# A nanobody against a bacterial NIPSNAP domain-containing protein

The target, a NIPSNAP domain-containing protein from bacteria: MPFMLVRLECKYGKTQEFQEIMSHLVPVLEKNGWRLHGAYQNSIGRLNRCYDLWEMPDANAVRSVLEVAGKDPEFSEWSKGLGDCLEEEELEFMTELPYSILARERCVFFYVCARTEIFTPAGE

The starting nanobody (each chain is numbered sequentially): EVQLVESGGGLVQPGRSLTLSCAASGFIFDKVHMGWYRQAPGKQRELVAAILSGLIIYADSVKGRFTISRDNAKNSIYLQMNSLRPEDTALYYCAAPEFLLGPPYWGQGTQVTVSS

Co-folded model of the target and the binder:
């Protein structure tokens, strides 16, 4: 199951505005198949840095969500403000490891719990 | 100021190849997500291929025929289009969103026409 970690550097004084924008973008993304597992802001260390962890059903979900979101009027309007709030962005694509809290919280008996029922890998 | 300049379009016969180029300026190239889109007359613009960090995505209709690539030294991306078909006829745009969820910067487009 692919995960996308997004590291975001907010411009000084713009973290609240960034969070407001995201509050409008996240519902559109989740409606279309992305799942936000966590969104975090540094309390200590590099200030104005945020991390968003997204679960993706597959690589096509990145393409399909970008196409659909770009046509959503509310998403398009709110996304225009990101350039005023963000200084830098970096993406990493990753796989969940077996000792992860989410992996351990799934039922160990062949993943019969609801989390994996709909997102079982295709053809497996 | 961000600028994207496409080149390499033209009129070609079916089965032939073309290479599109997109030169970018005005941002840090190696941290930008870039892609190729196309719009045929009377149709909506669609994604053709994109590079998002290390992830490469293709539209299903072009998989196996088209290849996107990136040259950071020249601040450019390319689209190698092989085995062209008449349905590939479109205005091809380079796009670069500064941020993944943000609106992309667009080039002016380069026309690709595939016909006998």
């Amino acid at each position: 199951m692919p995960f996308m970690l997004v590291r975001l550097e907010c411009k000084y004084g713009k973290t609240q505005e960034f969070q407001e924008i995201m509050s409008h973008l996240v519902p559109v993304l989740e409606k279309n198949g992305w799942r936000l597992h966590g969104a975090y802001q540094n309390s200590i260390g590099r200030l104005n840095r945020c991390y968003d962890l997204w679960e993706m059903p597959d690589a096509n979900a990145v393409r399909s969500v970008l196409e659909v979101a770009g046509k959503d009027p509310e998403f398009s309007e709110w996304s225009k403000g990101l350039g005023d709030c963000l200084e830098e962005e970096e993406l990493e694509f990753m796989t969940e490891l077996p000792y992860s809290i989410l992996a351990r919280e799934r039922c160990v008996f062949f993943y019969v719990c609801a989390r994996t029922e709909i997102f079982t890998p295709a053809g497996e | 100021e961000v600028q994207l300049v496409e080149s390499g379009g033209g009129l070609v016969q079916p089965g032939r190849s073309l290479t599109l180029s997109c030169a970018a300026s005005g941002f840090i190239f190696d941290k930008v997500h870039m892609g190729w889109y196309r719009q045929a007359p009377g149709k909506q613009r669609e994604l053709v291929a994109a590079i998002l960090s290390g992830l490469i995505i293709y539209a299903d209709s072009v998989k196996g025929r088209f290849t996107i690539s990136r040259d950071n030294a020249k601040n450019s991306i390319y689209l190698q289009m092989n085995s062209l078909r008449p349905e590939d006829t479109a205005l091809y745009y380079c796009a670069a969103p500064e941020f993944l969820l943000g609106p992309p910067y667009w080039g002016q487009g380069t026309q690709v026409t595939v016909s006998s």

Every structure and every effect on binding described here was computed rather than measured.

## CDR1 and CDR2

Round 1 put threonine in place of the binder's Lys31, which formed a salt bridge with target Glu88, and valine in place of Leu55, which rested against target Phe93. All told, the variant was predicted to bind far more weakly than the start, which remained the working design. No reliable binding arrangement emerged. Losing a charge pair and shortening a nonpolar side chain could each have contributed.

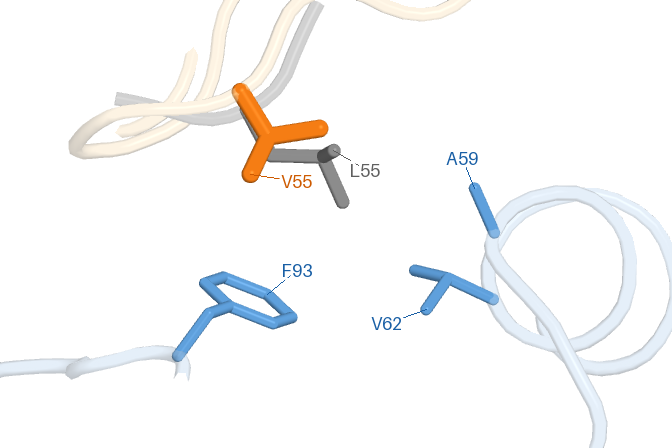
Valine (orange) in place of Leu55 (gray), overlaid on the earlier pose beside target Ala59, Val62 and Phe93 (blue). The close-ups each come from a single predicted structure, whose polar contacts are dashed; the text goes by what most predictions agree on, which may be fewer bonds.

## Along CDR3

Round 2 tried tryptophan in place of Pro103, which lay against Ser79 and Lys80 on a target helix. With this swap, the binder's predicted hold loosened sharply. The complex could not be modelled with confidence, perhaps because the bulky ring did not fit or the loop needed proline's rigidity.

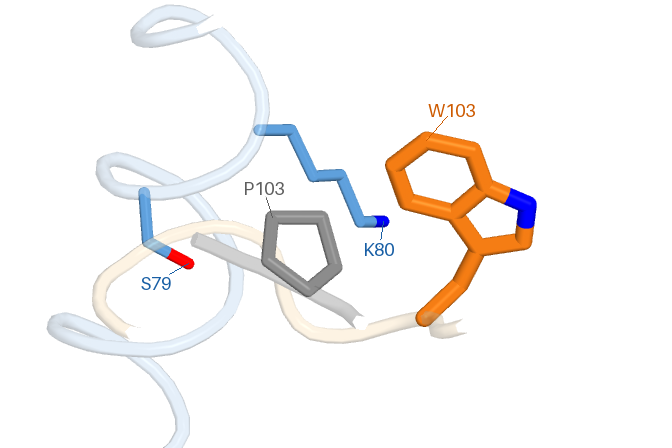
Tryptophan in place of Pro103, overlaid on the earlier pose beside target Ser79 and Lys80.

Round 3 put asparagine in place of both Glu98, which had no lasting target contact, and Gly102, which grazed target Ser79 and Leu82. With both swaps made, the binder was expected to bind much worse. Its placement became uncertain. Position 102 may have had little room for a polar amide, although neither swap was tested alone.

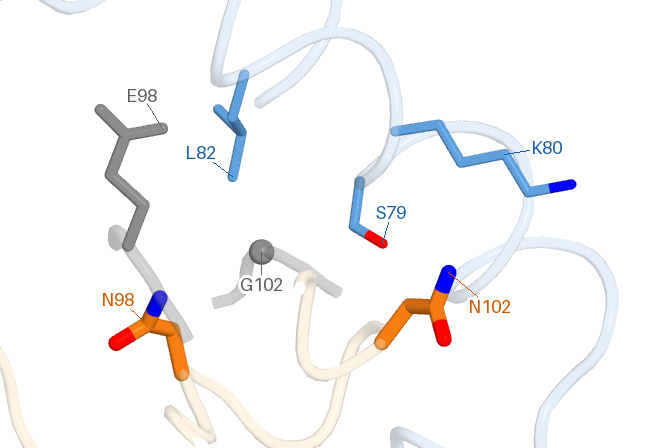
Asparagines in place of Glu98 and Gly102, overlaid on the earlier pose near target Ser79, Lys80 and Leu82.

Round 4 tried threonine in place of Pro97, which made no consistent contact with the target. The variant was predicted to bind more avidly than the working design, and replaced it. Thr97 found no steady partner either. Elsewhere, binder Leu47 gained a backbone hydrogen bond to target Glu67 and binder Asp60 a salt bridge with target Arg63, while binder Ser53 lost its hydrogen bond to the backbone of target Leu91. Removing proline's constraint may have let the nanobody settle differently.

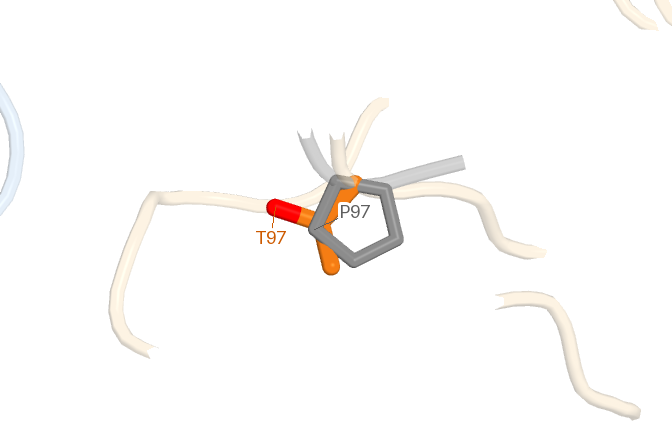
Threonine in place of Pro97, with no target residue near enough to draw.

Round 5 put valine in place of Leu101, which nestled among target Met22, Leu25, Leu29, Trp34 and Phe75. Compared with the working design, this produced looser predicted binding. Valine kept target Leu25 and Trp34 and added Leu66, but lost the rest. It was probably too short to fill this hydrophobic pocket.

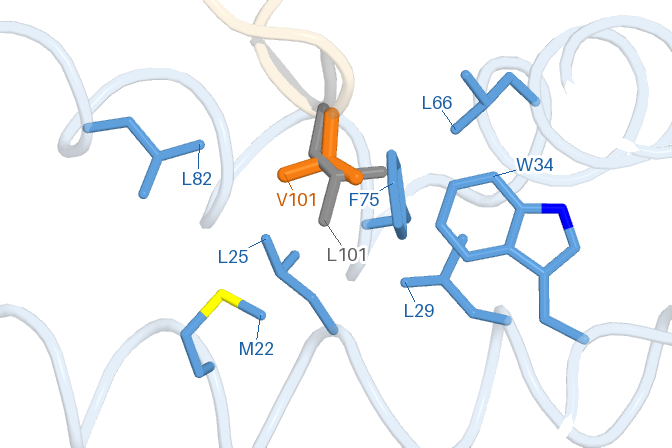
Valine in place of Leu101, among target Met22, Leu25, Leu29, Trp34 and Phe75.

Round 6 tried serine in place of Phe99, whose ring covered target Gly83, Leu86, Glu88 and Glu89. All told, the variant's predicted binding was about the same, and it was not kept. Serine touched target Leu82 and hydrogen-bonded to Glu89, while binder Ser53 regained its bond to the target backbone. These gains may have offset the lost ring and binder Leu47's lost contact with target Glu67.

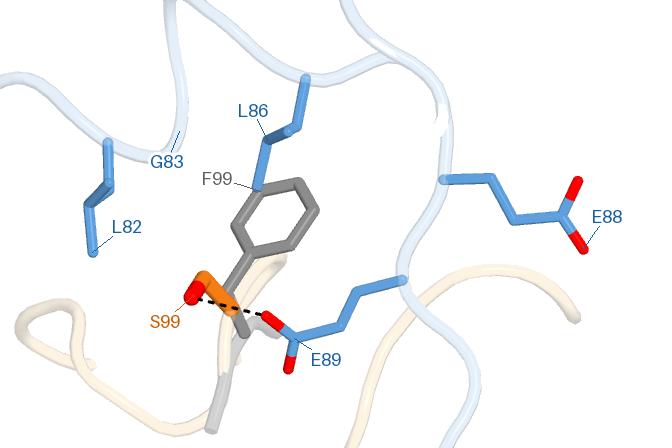
Serine in place of Phe99, near target Leu82, Gly83, Leu86, Glu88 and Glu89.

## CDR2 and CDR3 beside the target helices

Round 7 combined methionine in place of Leu55, which touched target Phe93, with glutamate in place of Ile57, which leaned on target Val62 and Arg63. With this pair, the modelled hold loosened greatly, and no dependable complex was found. Putting a charge against the target's nonpolar Val62 was a plausible cause, but methionine may have shared the blame.

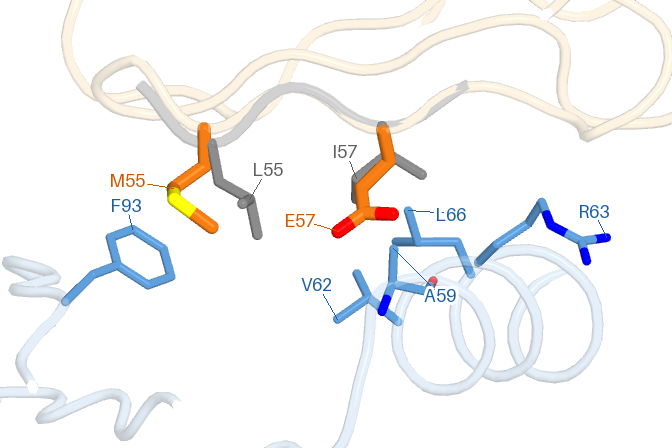
Methionine in place of Leu55 and glutamate in place of Ile57, overlaid on the earlier pose near target Val62, Arg63 and Phe93.

Round 8 put alanine in place of Gly102, which only brushed target Ser79 and Leu82. Once this swap was made, the binder was expected to bind better, and Ala102 joined Thr97 in the working design. The added methyl group met target Leu82, presumably filling a small gap.

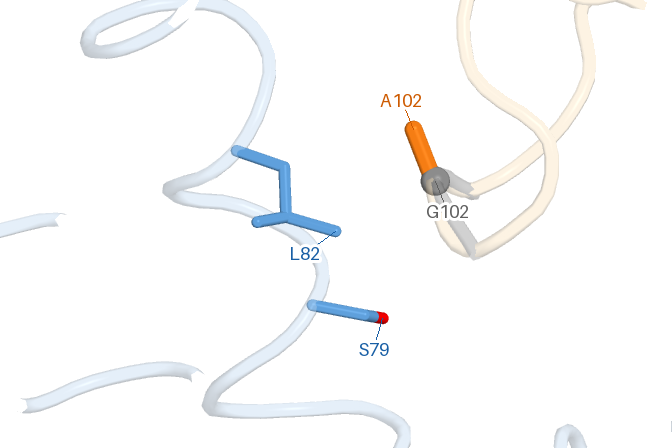
Alanine in place of Gly102, beside target Ser79 and Leu82.

Round 9 tried histidine in place of Leu101, seated in the pocket around target Trp34, and aspartate in place of Ala102, which touched target Leu82. The variant was predicted to bind far less avidly than the working design and could not be placed reliably. Burying polar groups strips away their water, a cost that either swap may have incurred on this oily surface.

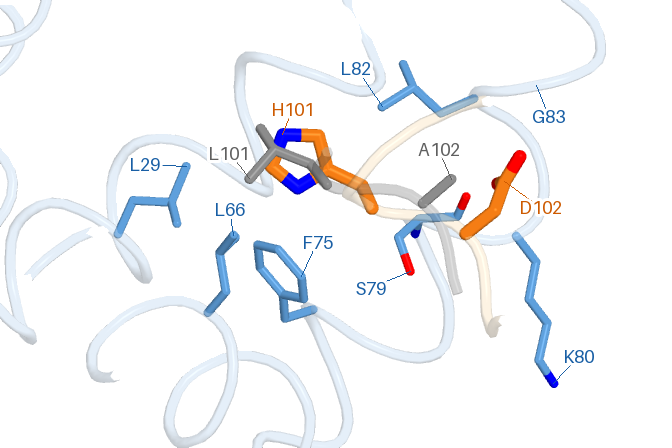
Histidine in place of Leu101 and aspartate in place of Ala102, near target Leu29, Phe75 and Leu82.

Round 10 put arginine in place of Tyr58, which skimmed target Arg63, and valine in place of Pro103, still against target Ser79 and Lys80. Relative to the working design, the pair produced looser computed binding. Arg58 grazed target Asn60, and valine kept proline's partners, but binder Asp60 lost its salt bridge and binder Ala102 left target Leu82. CDR3 may have shifted without proline, though the two effects were not separated.

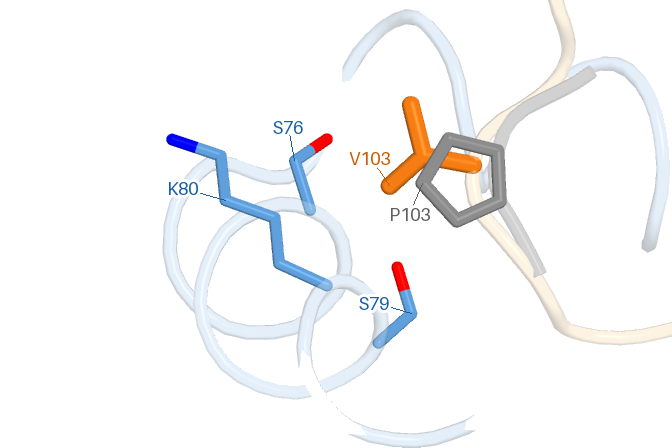
Valine in place of Pro103, beside target Ser76, Ser79 and Lys80.

## Between the target's helices and strand

Round 11 brought isoleucine in place of Leu52, lightly in touch with target Val62, Leu66, Leu91 and Phe93, and arginine in place of Glu98, which grazed target Glu89. All told, the variant was predicted to bind more strongly, and both swaps were carried forward. Ile52 settled against target Leu66, Arg98 hydrogen-bonded to the backbone of target Glu87, and binder Leu55 gained contact with target Ala59 and Val62. Either snugger CDR2 packing or a positive charge near the acidic strand could have helped.

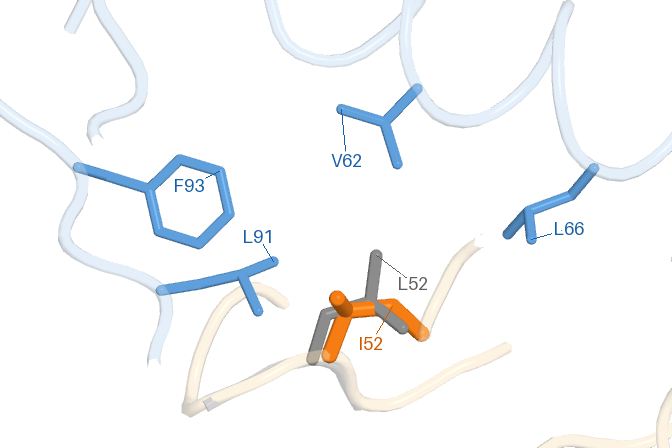
Isoleucine in place of Leu52, among target Val62, Leu66, Leu91 and Phe93.

Round 12 tried alanine in place of Ser53, which touched target Leu91, and leucine in place of Ile57, which lay on target Val62 and Arg63. With these swaps, the predicted hold was essentially unchanged, and neither was adopted. Both positions kept their partners, and Leu57 also reached target Ala59. Side chains of similar size apparently did the same job.

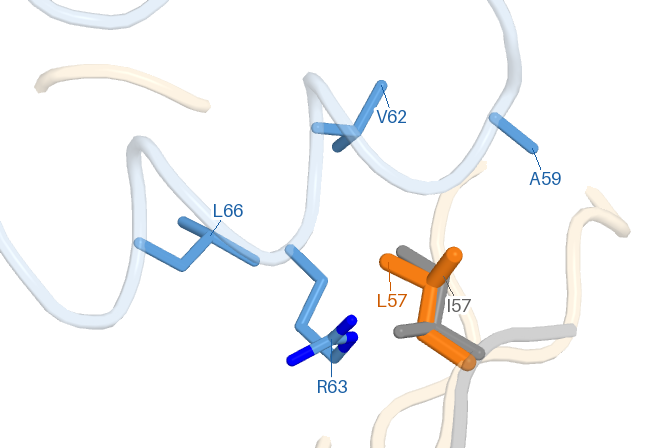
Leucine in place of Ile57, near target Ala59, Val62, Arg63 and Leu66.

Round 13 put arginine in place of Ile52, which pressed against target Leu66. With that swap made, the binder was expected to bind far worse. Arginine formed a salt bridge with target Glu89 and a hydrogen bond to its backbone, but abandoned Leu66. Binder Leu47 also lost target Leu66 and Glu67. The new polar bonds seemingly could not repay the disturbed packing.

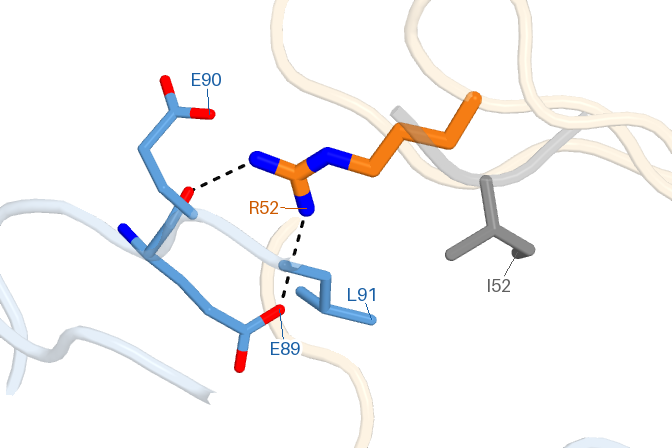
Arginine in place of Ile52 near target Glu89, Glu90 and Leu91, with the earlier binder overlaid on the new pose.

Round 14 tried threonine in place of Leu101, the occupant of the target's Trp34 pocket. The variant was predicted to bind less avidly than the working design. Threonine touched target Trp34, Leu66 and Phe75 but no longer reached Met22, Leu25 or Leu29. Like valine, it probably left the pocket underfilled.

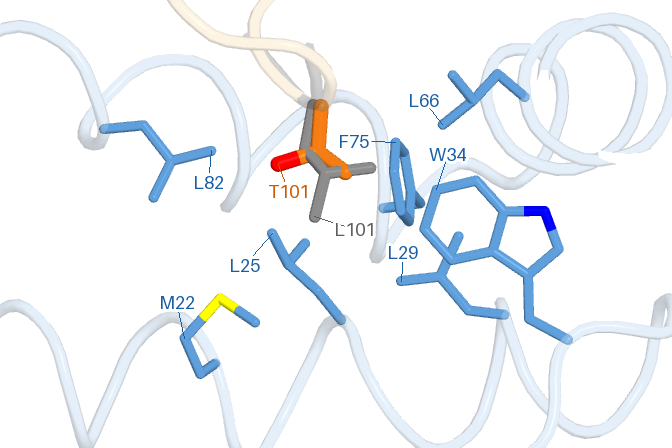
Threonine in place of Leu101, among target Met22, Leu25, Leu29, Trp34 and Phe75.

Round 15 restored glutamate in place of Arg98, which hydrogen-bonded to the backbone of target Glu87. Compared with the working design, this produced roughly equivalent predicted binding, so arginine stayed. Glutamate lost the bond and merely brushed target Glu89. That suggested the gain in round 11 had come mainly from Ile52.

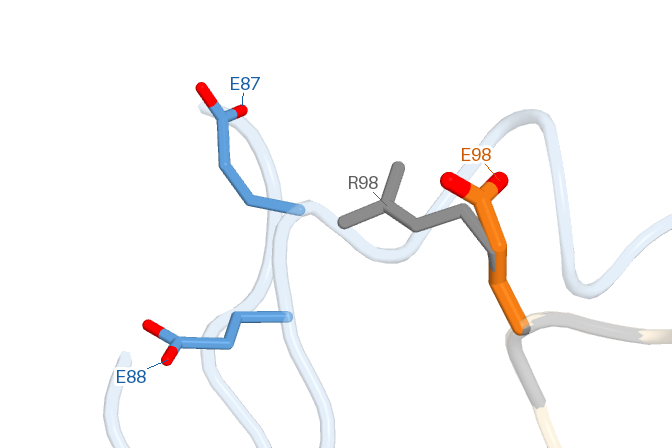
Glutamate in place of Arg98, beside target Glu87 and Glu88.

## Around target Arg63 and Leu82

Round 16 paired arginine in place of Lys31, by now only just touching target Glu88, with aspartate in place of Ile57, which rested on target Val62 and Arg63. All told, the variant was computed to bind more weakly. Arg31 sat near the like charge of target Arg7. Asp57 gave up target Val62, touched Asn60 and formed a salt bridge with Arg63, while binder Asp60 lost its own. One bridge thus replaced another, and repulsion or lost nonpolar contact may have tipped the balance.

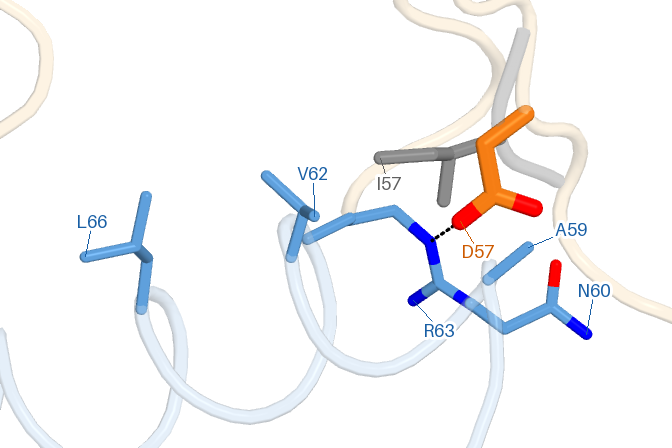
Aspartate in place of Ile57, near target Asn60, Val62 and Arg63.

Round 17 put asparagine in place of Tyr58, which had a backbone hydrogen bond to target Arg63. With asparagine, the modelled hold stayed about the same, and tyrosine was retained. Asn58 made only glancing contact with that arginine, suggesting that neither the ring nor the bond mattered much.

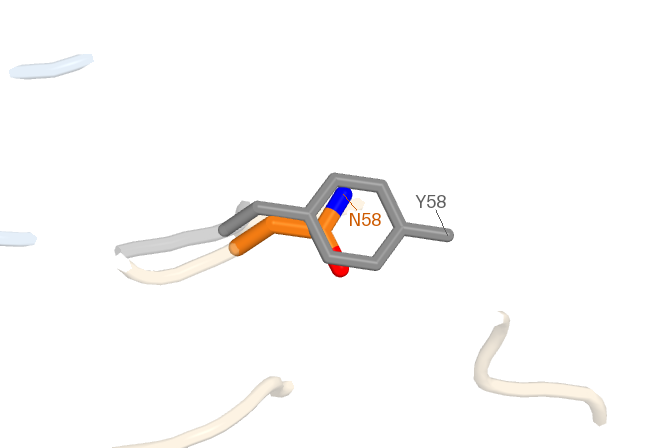
Asparagine in place of Tyr58, with no target residue near enough to draw.

Round 18 returned glycine in place of Ala102, which sat against target Leu82. With the reversal made, the binder was expected to bind about equally well, and alanine stayed. Glycine only skimmed target Ser79 and Leu82, while binder Ile52 shifted from target Leu66 to Val62 and Arg63, and binder Tyr37 hydrogen-bonded to that arginine. Alanine's earlier benefit may therefore have depended on the surrounding sequence.

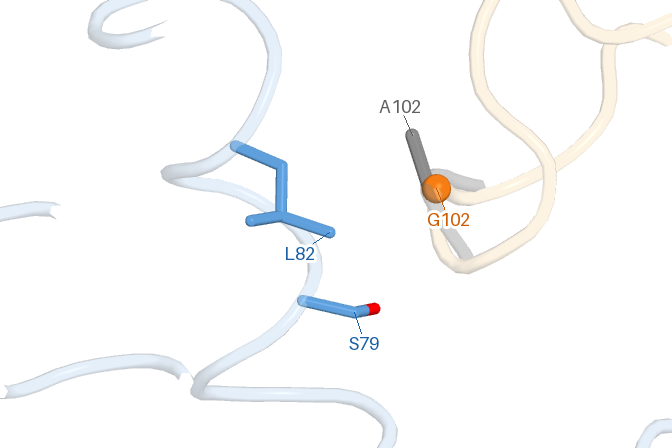
Glycine in place of Ala102, beside target Ser79 and Leu82.

Round 19 tried tryptophan in place of Leu55, which contacted target Met1, Ala59, Val62 and Phe93, and asparagine in place of Phe99, which spanned target Gly83 and Leu86 through Glu89. Against the working design, the pair produced far looser predicted binding. Trp55 lost target Met1, Asn99 kept only target Leu86, and binder Leu47 and Ile52 both left target Leu66. Since serine had been tolerated at 99, crowding by tryptophan seemed plausible, but asparagine also lacked serine's hydrogen bond.

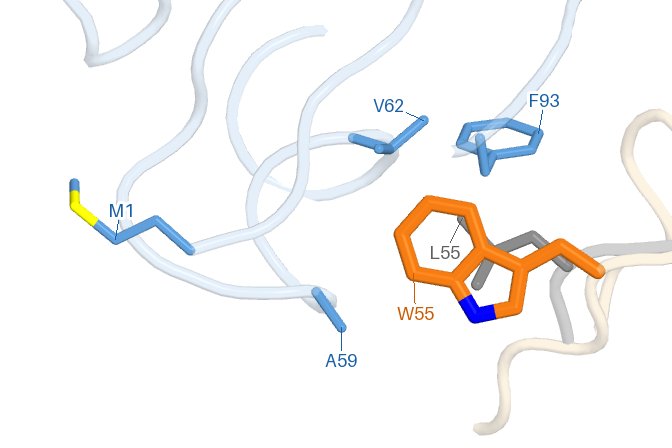
Tryptophan in place of Leu55, among target Met1, Ala59, Val62 and Phe93.

## The whole interface

The best design emerged from round 11, carrying Ile52, Thr97, Arg98 and Ala102. It was predicted to bind far more strongly than the start, with a confidently modelled interface.

Its sequence: EVQLVESGGGLVQPGRSLTLSCAASGFIFDKVHMGWYRQAPGKQRELVAAIISGLIIYADSVKGRFTISRDNAKNSIYLQMNSLRPEDTALYYCAATRFLLAPPYWGQGTQVTVSS

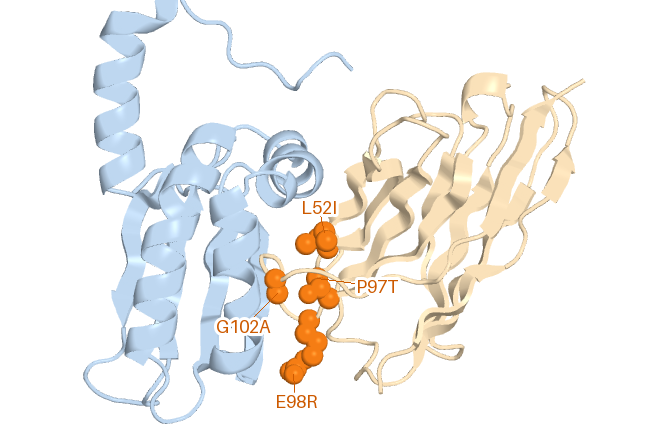
The final complex, with the target pale blue, the binder pale orange and side chains that differ from the start as orange spheres.

The predictions favored well-fitted nonpolar side chains in two areas. In CDR3, they preferred leucine at 101 for the pocket around target Trp34, followed by a small alanine or glycine at 102 and proline at 103. Threonine at 97 appeared to help indirectly. In CDR2, they favored isoleucine at 52 against target Leu66 and, on the weaker evidence of paired swaps, leucine at 55 and isoleucine or leucine at 57 around target Val62.

Binder positions 53, 58, 98 and 99 each tolerated an alternative. Binder His33, Gln44, Leu47, Asp60 and Leu100 also contacted the target but were never varied.

The predictions argued against short side chains at 101, tryptophan at 103 and arginine at 52, and less directly against acids at 57 or larger polar residues at 102. Overall, they favored preserving hydrophobic packing over trading it for a new salt bridge.